Client: My target is an integrase catalytic domain-containing protein from Vibrionales: MLRTIGVIFVSVMLNGCQTSPVESNWLADYRATVISSQLPQELGSVTLVDAKSKANIVTLIFVKKKTLDMDSLIEQVAVSFCDNTEIRLLLESGISYRIITLGKNKIVENLNVISLTQCPH

My starting antibody Fv is: VH: QVQLQESGPGLVKPSQTLSLTCSFSGFSFSDEFATAGWIRQPSGKGLEWLAHIFVSGKTNYNPSLKSRLTISKDTSKNQVSLKITSVTAADTAVYFCARWYVDDSEKPSWGQGTLVTVSS VL: DIQMTQSTSSLSASVGDRVTITCRASQSINRALNWYQQKPGKAVKLLIYWASQLESGVPSRFSGSGSGTDYTLTISSLQQEDFATYFCQQELYKPWTFGQGTKLEIK

Co-folded model of the target and the binder:
């Protein structure tokens, strides 16, 4: 179940993906733009509602529909990111993902980061 | 114009509780992505983040200090407060409050700082 | 925790000099780095955000650069009002952490 959720997140992050020759901060802008063009995206118990970039950080904003252990979920998503060849190359180029999770009434409930430092080798 | 103003006791004795208040003017603490918090600077040393609180009341604490810290807000007074229990000389510092947006929609705003000395 | 290190605690320079202040992170912070100016008894003032972006109202003599773990703040032609302490701050990971500062003294 958690592995399946991680695969779904990877698919959304790669949707419309193309190889980019640009520098790393332009790469983050490109990724955020591609993701943002496909929003909102329903991902089971969460909905991705916004994607934006600043420097080499892609910020993703989710709304949770029910109580969910986002720290555990994001840990599993990080493993899936590390295992995906294209996303791993983005992490190796210096991109990180800042994840903001909104709960009921759109209250910020969680802040998480996915970066290369979470990848096993 | 956005302003943050710290208020504190100046001098606190060891083992007591340090209480600080940050008052906001020129804005309301109302944006869901806004957070306000406290940073301290011991004399001649760097800055150390302590805690922040969201408009919703959700809190985050520096893990190394979490057991001694309580951050709270009073929306009707447009204020955020910090308590540090069981203070020692290591808690002597200038204490700043700041407002940050976690979605980077606006840049950080800082107060002027207030000195707190912990001394017998 | 990510340690931010400013190897130089104090600098002396003359008006007109080019000054470079360095900051090193204990691991990559992906340009999520801010530079602040602080004068004695004054508020902390944001100068540079995201490693290289100049804050509005900050003189163009200030610039920032760097990536990964190594970052610099440069003042191209030092002015009298630039006497202050300068520090870096990373905002990628919790806890958000700061350098200890570099005090710039004008000769």
């Amino acid at each position: 179940m958690l592995r399946t959720i991680g695969v779904i997140f990877v698919s959304v992050m790669l949707n419309g993906c193309q190889t980019s020759p640009v520098e790393s901060n332009w790469l983050a802008d490109y990724r955020a733009t591609v993701i943002s063009s496909q929003l909102p995206q329903e991902l089971g118990s969460v909905t991705l509602v916004d994607a934006k970039s600043k420097a080499n950080i892609v910020t993703l904003i989710f709304v949770k529909k029910k109580t969910l252990d986002m720290d555990s979920l994001i840990e599993q998503v990080a493993v899936s990111f590390c295992d995906n060849t294209e996303i791993r190359l983005l992490l190796e180029s210096g991109i990180s993902y800042r994840i903001i999770t909104l709960g009921k009434n759109k209250i910020v409930e969680n802040l998480n980061v996915i970066s290369l430092t979470q990848c096993p080798h | 114009q956005v302003q943050l103003q710290e208020s504190g006791p100046g001098l606190v004795k060891p083992s007591q509780t340090l209480s600080l208040t940050c008052s906001f003017s020129g804005f309301s603490f109302s944006d869901e992505f806004a957070t306000a918090g406290w940073i301290r600077q011991p004399s001649g040393k760097g800055l150390e983040w302590l805690a922040h609180i969201f408009v919703s009341g959700k809190t985050n604490y520096n893990p190394s200090l979490k057991s001694r810290l309580t951050i709270s807000k009073d929306t009707s007074k447009n204020q955020v407060s910090l308590k540090i229990t069981s203070v020692t000389a290591a808690d002597t510092a200038v204490y700043f409050c700041a407002r940050w947006y976690v979605d980077d929609s606006e840049k950080p705003s800082w107060g002027q700082g207030t000195l707190v000395t912990v001394s017998s | 925790d990510i340690q931010m290190t400013q190897s130089t605690s104090s600098l002396s320079a003359s008006v007109g000099d080019r000054v470079t202040i360095t900051c090193r992170a204990s691991q990559s912070i992906n340009r999520a780095l801010n530079w602040y100016q602080q004068k004695p008894g004054k508020a902390v003032k944001l100068l540079i955000y995201w490693a290289s972006q100049l804050e509005s109202g900050v003189p163009s003599r200030f610039s920032g650069s760097g990536s990964g773990t190594d970052y610099t703040l440069t003042i191209s032609s030092l002015q009298q009002e630039d006497f202050a302490t300068y520090f870096c701050q990373q905002e990628l990971y919790k806890p958000w952490t700061f350098g200890q500062g570099t005090k710039l003294e004008i000769k």

What does the site look like?

Consultant: It is mostly strands. The heavy chain covers a hydrophobic patch including target Ile61, Ile100, Val108 and Leu111, and reaches target Lys52, Lys54 and Arg98. The light chain meets target Ile57, Ser96 and Val113. Numbering is sequential along each chain. All structures and outcomes here are computed predictions, with nothing measured.

Client: Heavy-chain Val102, in CDR-H3, rests against target Leu111. Does p.Val102Ala hold the target more firmly than our starting baseline?

Consultant: No, far less firmly in the prediction. No reliable pose emerges, suggesting that this particular interface depends on valine's packing.

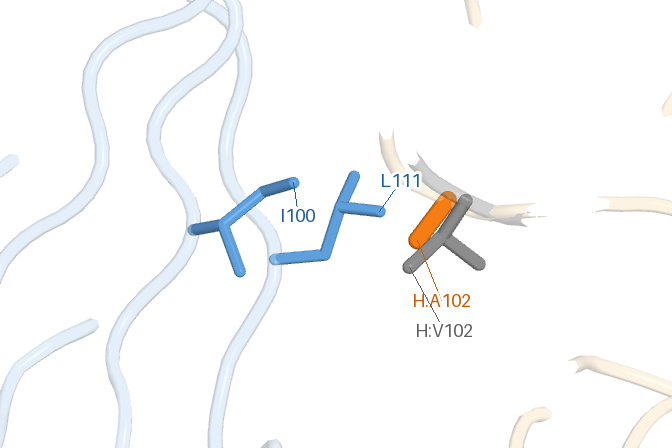
Heavy-chain p.Val102Ala near target Ile100 and Leu111, with the old side chain gray, the new one orange and target residues blue. The close-ups each come from a single predicted structure, whose polar contacts are dashed; the text goes by what most predictions agree on, which may be fewer bonds.

Client: Light-chain Leu92, in CDR-L3, touches target Ile57 and Val113. Would p.Leu92Arg be preferred?

Consultant: No, the baseline is predicted to bind far better. The variant cannot be placed confidently, perhaps because a long, charged side chain suits those hydrophobic neighbours poorly.

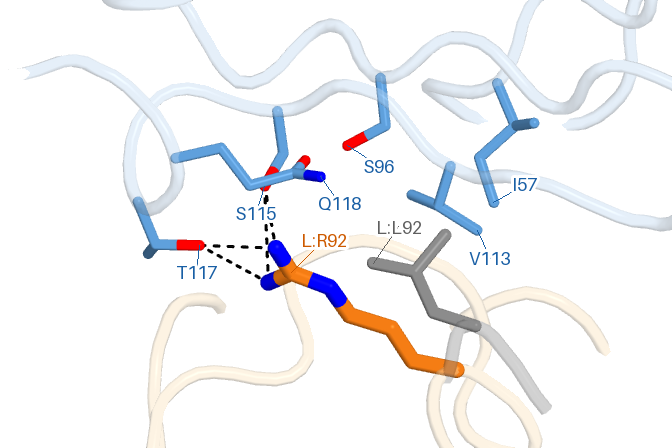
Light-chain p.Leu92Arg near target Ile57, Ser96 and Val113.

Client: Light-chain Asn30, in CDR-L1, hydrogen-bonds to target Ser96 and the Gly94 backbone. True or false: p.Asn30Ser weakens binding.

Consultant: False; predicted binding is far better, and this becomes the baseline. Serine keeps both bonds, adds one to the target Ser96 backbone, and settles against target Asn56 with a backbone-to-backbone bond. Its shorter side chain probably lets the loop sit closer.

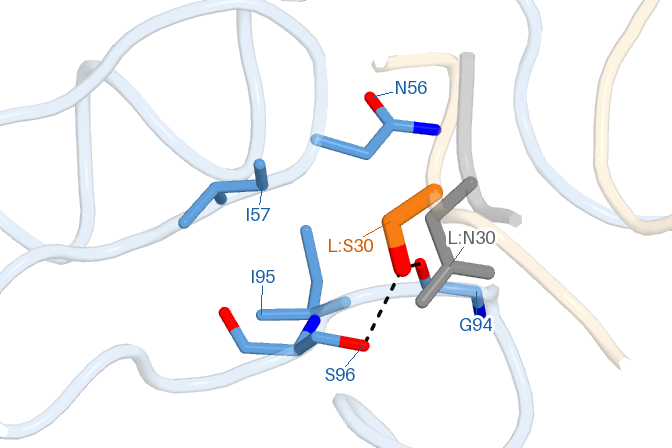
Light-chain p.Asn30Ser near target Asn56, Gly94 and Ser96.

Client: Heavy-chain Ser105, in CDR-H3, makes no lasting target contact. I'm curious whether p.Ser105Pro tightens the grip.

Consultant: No, the modelled grip is far weaker, with no dependable pose. Direct contacts don't explain this; proline may distort the loop.

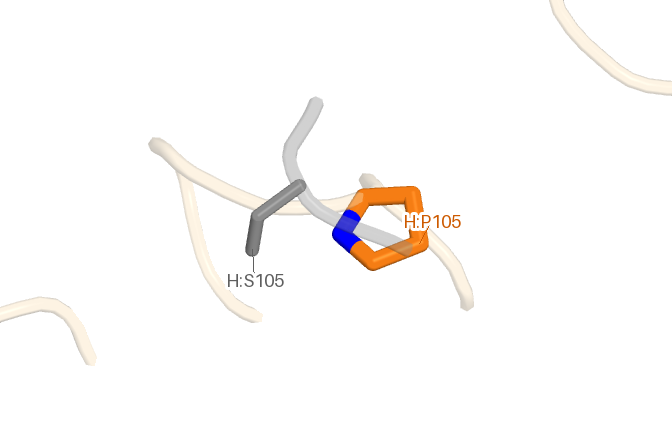
Heavy-chain p.Ser105Pro, with no target residue close enough to draw.

Client: Light-chain Ala32, in CDR-L1, grazes target Ala55 and Ile57. Would p.Ala32His engage the target better?

Consultant: No, the prediction strongly prefers the baseline. The variant's placement is uncertain, possibly because there is no room for a ring.

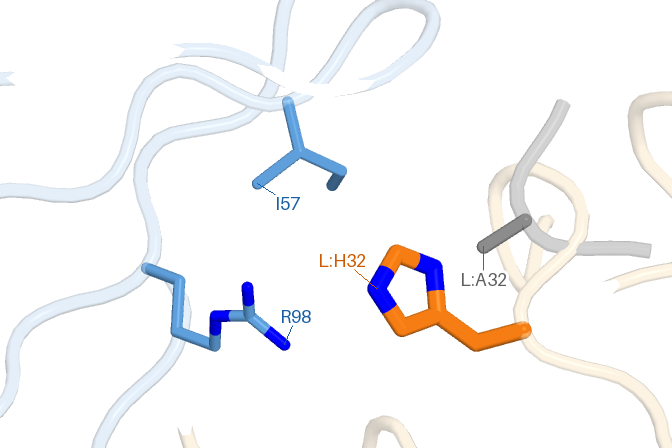
Light-chain p.Ala32His near target Ile57 and Arg98.

Client: Light-chain Ser30 bonds with target Asn56, Gly94 and Ser96. True or false: p.Ser30Gln binds less well.

Consultant: True, by a large computed margin. Glutamine contacts only target Ser96, and light-chain Gln27 and Tyr93 lose contacts with target Thr117 and Ser115, respectively. That fits a position needing a short side chain.

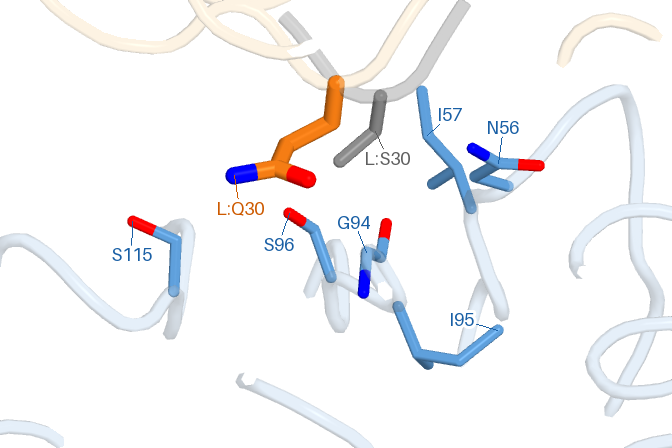
Light-chain p.Ser30Gln near target Asn56, Gly94 and Ser96.

Client: Light-chain Leu92 now lies against target Ile57, Ser96 and Val113, and its backbone bonds to target Arg98. Does p.Leu92Asp give a firmer hold?

Consultant: No, a far weaker one is expected. No convincing complex forms, plausibly because burying a charge beside hydrophobic residues is costly.

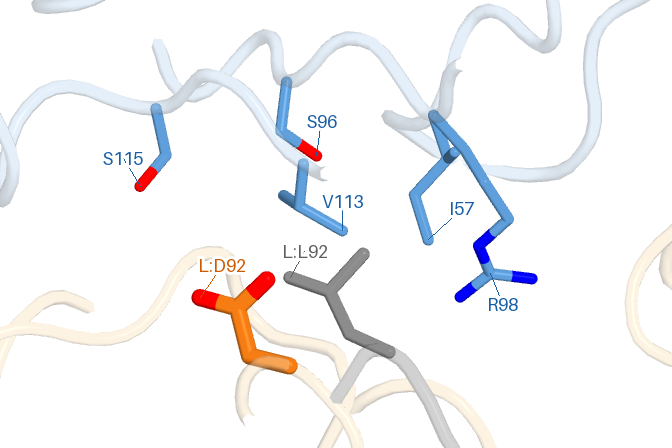
Light-chain p.Leu92Asp near target Ile57, Arg98 and Val113.

Client: Heavy-chain Asp104, in CDR-H3, touches target Lys54 and forms a salt bridge with target Arg98. Would p.Asp104Pro be preferred?

Consultant: No, the baseline is modelled to bind far better. The variant has no trustworthy pose. Proline removes the charge and restricts the backbone, and either could matter.

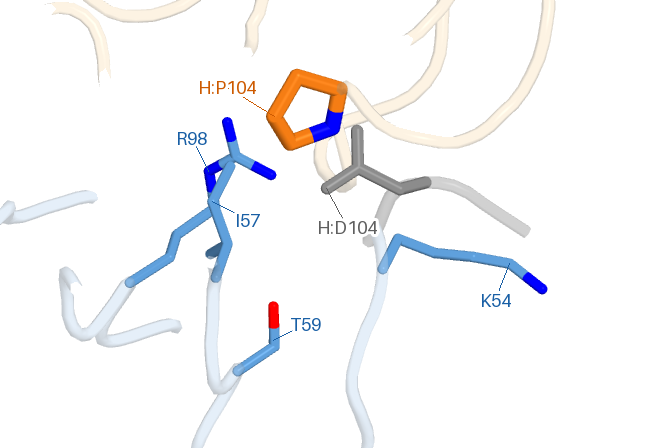
Heavy-chain p.Asp104Pro, overlaid on the baseline pose near target Lys54 and Arg98.

Client: Take that same salt-bridging aspartate. True or false: heavy-chain p.Asp104Ile weakens binding.

Consultant: True, predicted binding is worse. Isoleucine touches target Lys54 and Ile57, but that packing apparently cannot replace the bridge to target Arg98.

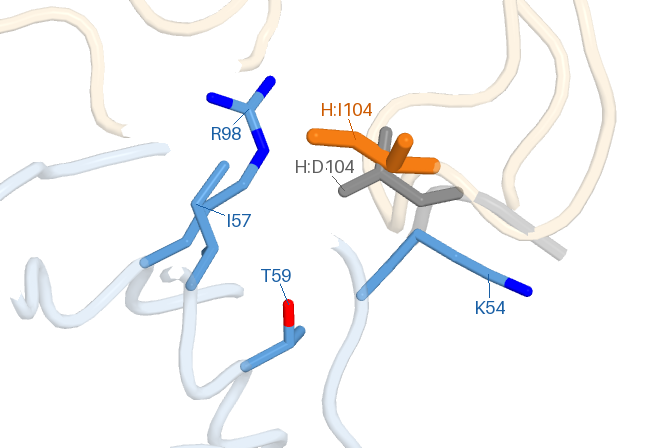
Heavy-chain p.Asp104Ile near target Lys54, Ile57 and Arg98.

Client: Heavy-chain Val102 meets target Leu111, and its backbone now bonds to target Arg98. Does p.Val102His bind more firmly?

Consultant: No, far less firmly as modelled, and without a reliable pose. The larger, more polar ring probably fits badly against the hydrophobic patch.

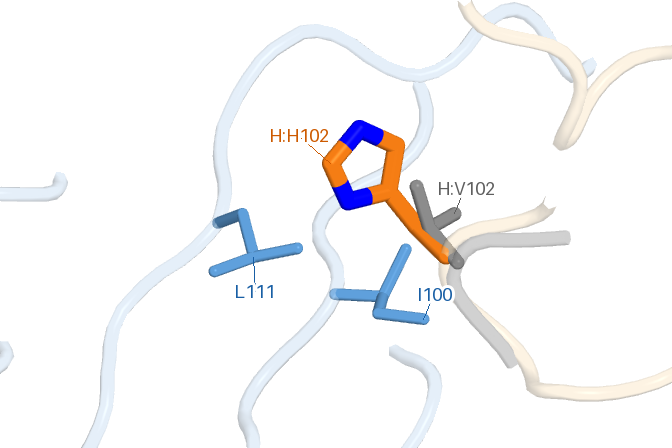
Heavy-chain p.Val102His near target Ile100 and Leu111.

Client: Would light-chain p.Leu92Phe be preferred, given leucine's contacts with target Ile57, Ser96, Arg98 and Val113?

Consultant: No, the baseline's predicted binding is far better. Phenylalanine keeps the packing but loses the backbone bond to target Arg98, while contacts with target Lys52, Ser115 and Thr117 drop away elsewhere. Its bulk may shift the interface.

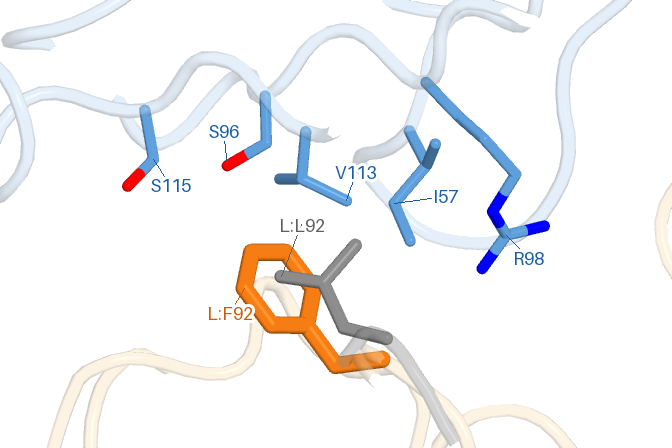
Light-chain p.Leu92Phe near target Ile57, Arg98 and Val113.

Client: Heavy-chain Phe33, in CDR-H1, covers target Ile61, Ile100, Leu102 and Val108. True or false: p.Phe33Gly binds less well.

Consultant: True, computed binding is weaker. Glycine only brushes target Val108, and heavy-chain Ser56 leaves target Ile107. Heavy-chain Val102 picks up target Ile100, seemingly too little to make up for the ring.

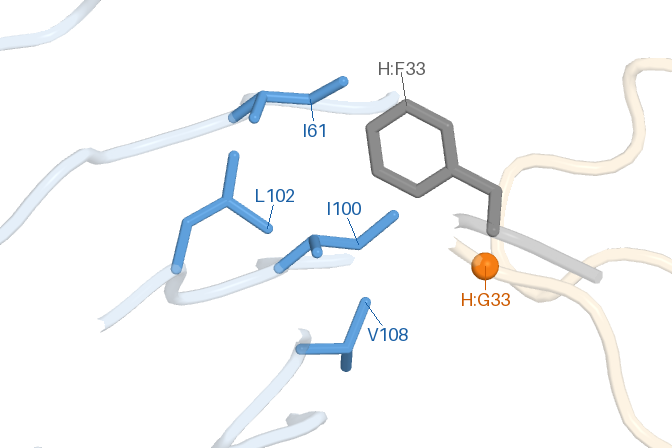
Heavy-chain p.Phe33Gly near target Ile61, Ile100, Leu102 and Val108.

Client: Heavy-chain Glu32, in CDR-H1, hardly reaches target Lys106 and Val108. I'm curious whether p.Glu32Arg holds more firmly.

Consultant: Yes, more firmly in the prediction, and this design becomes the baseline. Arginine lies along target Lys106 and hydrogen-bonds to its backbone. Reach and hydrogen-bond donation probably outweigh having two positive charges nearby.

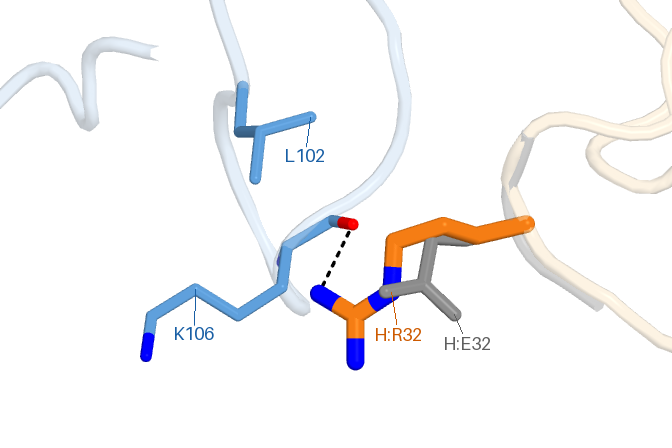
Heavy-chain p.Glu32Arg near target Leu102 and Lys106.

Client: Light-chain Leu92 still contacts target Ile57, Ser96, Arg98 and Val113. Would p.Leu92Tyr be the better choice?

Consultant: No, the baseline is expected to bind far better. Tyrosine adds a hydrogen bond to target Ser96 but loses the backbone bond to target Arg98, and heavy-chain Phe54 and Val102 both leave target Leu111. Again, a ring seems too bulky.

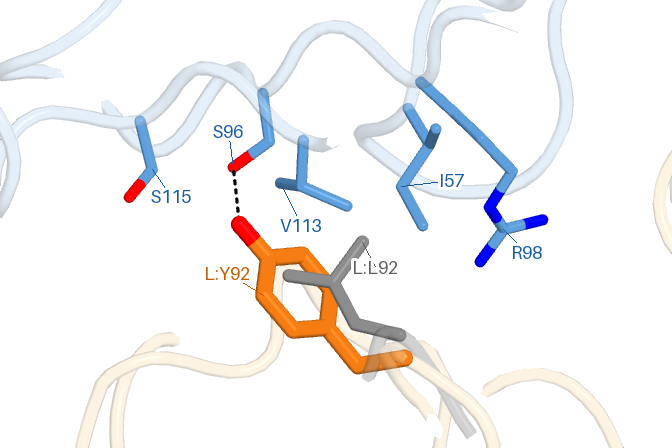
Light-chain p.Leu92Tyr near target Ile57, Ser96 and Val113.

Client: Heavy-chain Asp103, in CDR-H3, forms a salt bridge with target Lys52. True or false: p.Asp103Tyr weakens binding.

Consultant: True, and the predicted loss is large. Tyrosine merely skims target Lys52 and Ile100. Elsewhere the heavy chain gains contacts with target Ile107 and Val108 but loses others with Ile100, Glu109 and Leu111. The missing bridge is a likely cause.

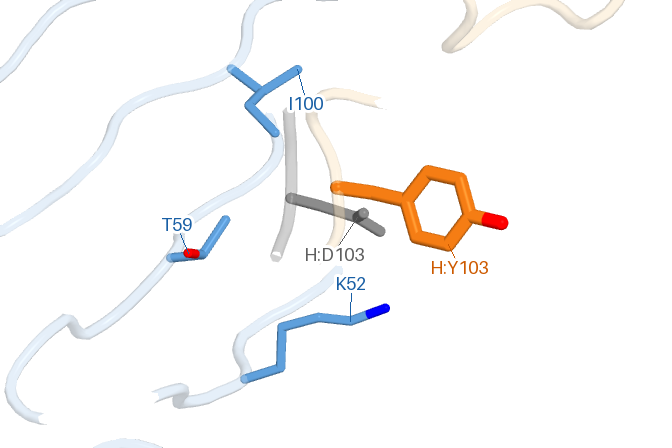
Heavy-chain p.Asp103Tyr near target Lys52, Thr59 and Ile100.

Client: Heavy-chain Val102 still contacts target Arg98 and Leu111. On the present baseline, does p.Val102Ala bind more firmly?

Consultant: No, about as firmly in the prediction, so valine stays. Alanine makes only glancing contact with target Arg98, Ile100 and Leu111, while heavy-chain Ser56 gains a bond to the target backbone and heavy-chain Lys58 loses one. The improved interface may cushion a swap that the starting design cannot absorb.

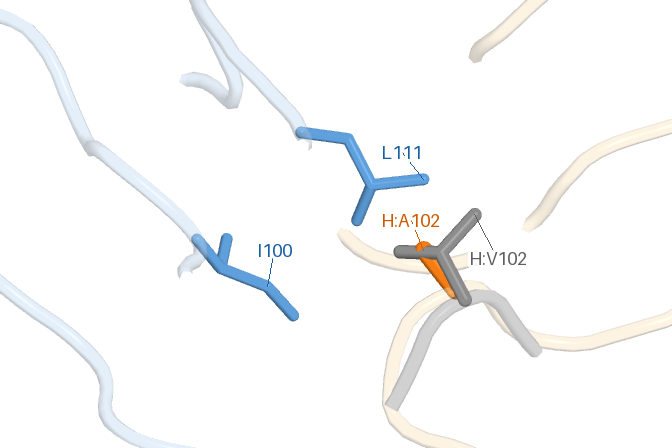
Heavy-chain p.Val102Ala near target Ile100 and Leu111.

Client: Heavy-chain Phe33 now rests on target Ile61, Ile100 and Val108. Would p.Phe33Tyr be preferred?

Consultant: No; predicted binding is about equal, so the baseline stands. Tyrosine covers the same residues, though light-chain Gln27 loses its bond to target Thr117. The ring appears to do the work, with the hydroxyl adding little.

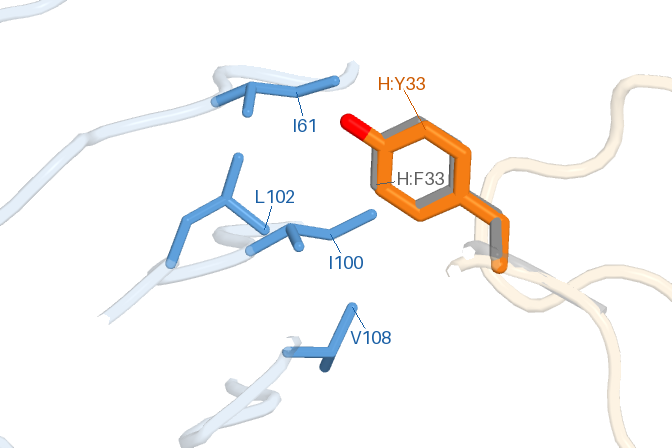
Heavy-chain p.Phe33Tyr near target Ile61, Ile100 and Val108.

Client: Which design is best overall?

Consultant: The one carrying light-chain p.Asn30Ser and heavy-chain p.Glu32Arg, which has a confidently modelled interface and is predicted to bind far better than the start: VH: QVQLQESGPGLVKPSQTLSLTCSFSGFSFSDRFATAGWIRQPSGKGLEWLAHIFVSGKTNYNPSLKSRLTISKDTSKNQVSLKITSVTAADTAVYFCARWYVDDSEKPSWGQGTLVTVSS VL: DIQMTQSTSSLSASVGDRVTITCRASQSISRALNWYQQKPGKAVKLLIYWASQLESGVPSRFSGSGSGTDYTLTISSLQQEDFATYFCQQELYKPWTFGQGTKLEIK

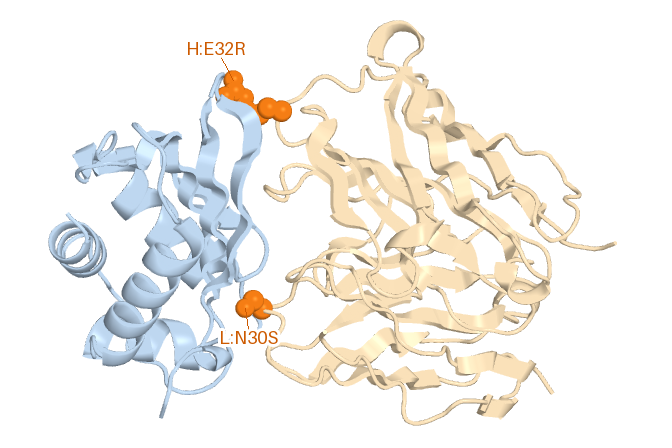
The final complex, with the target pale blue, the binder pale orange, and light-chain Ser30 and heavy-chain Arg32 as orange spheres.

Client: What does this target want from a binder?

Consultant: The predictions favor well-fitted hydrophobic packing, salt bridges, and hydrogen bonds to the target's backbone. In the heavy chain, that means an aromatic ring at position 33 over the hydrophobic patch, aspartates at 103 and 104 facing target Lys52 and Arg98, and arginine at 32 reaching the target Lys106 backbone. Heavy-chain position 102 suits a small hydrophobic residue, with alanine tolerated only in the improved design.

In the light chain, they favor a short, polar serine at 30 beside target Asn56, Gly94 and Ser96, a small residue at 32, and leucine at 92 against target Ile57 and Val113.

They argue against charges or aromatic rings at light-chain 92, longer side chains at light-chain 30, and histidine at light-chain 32 or heavy-chain 102. They also disfavor proline at heavy-chain 104 or 105, removing the ring at heavy-chain 33, and giving up either salt bridge.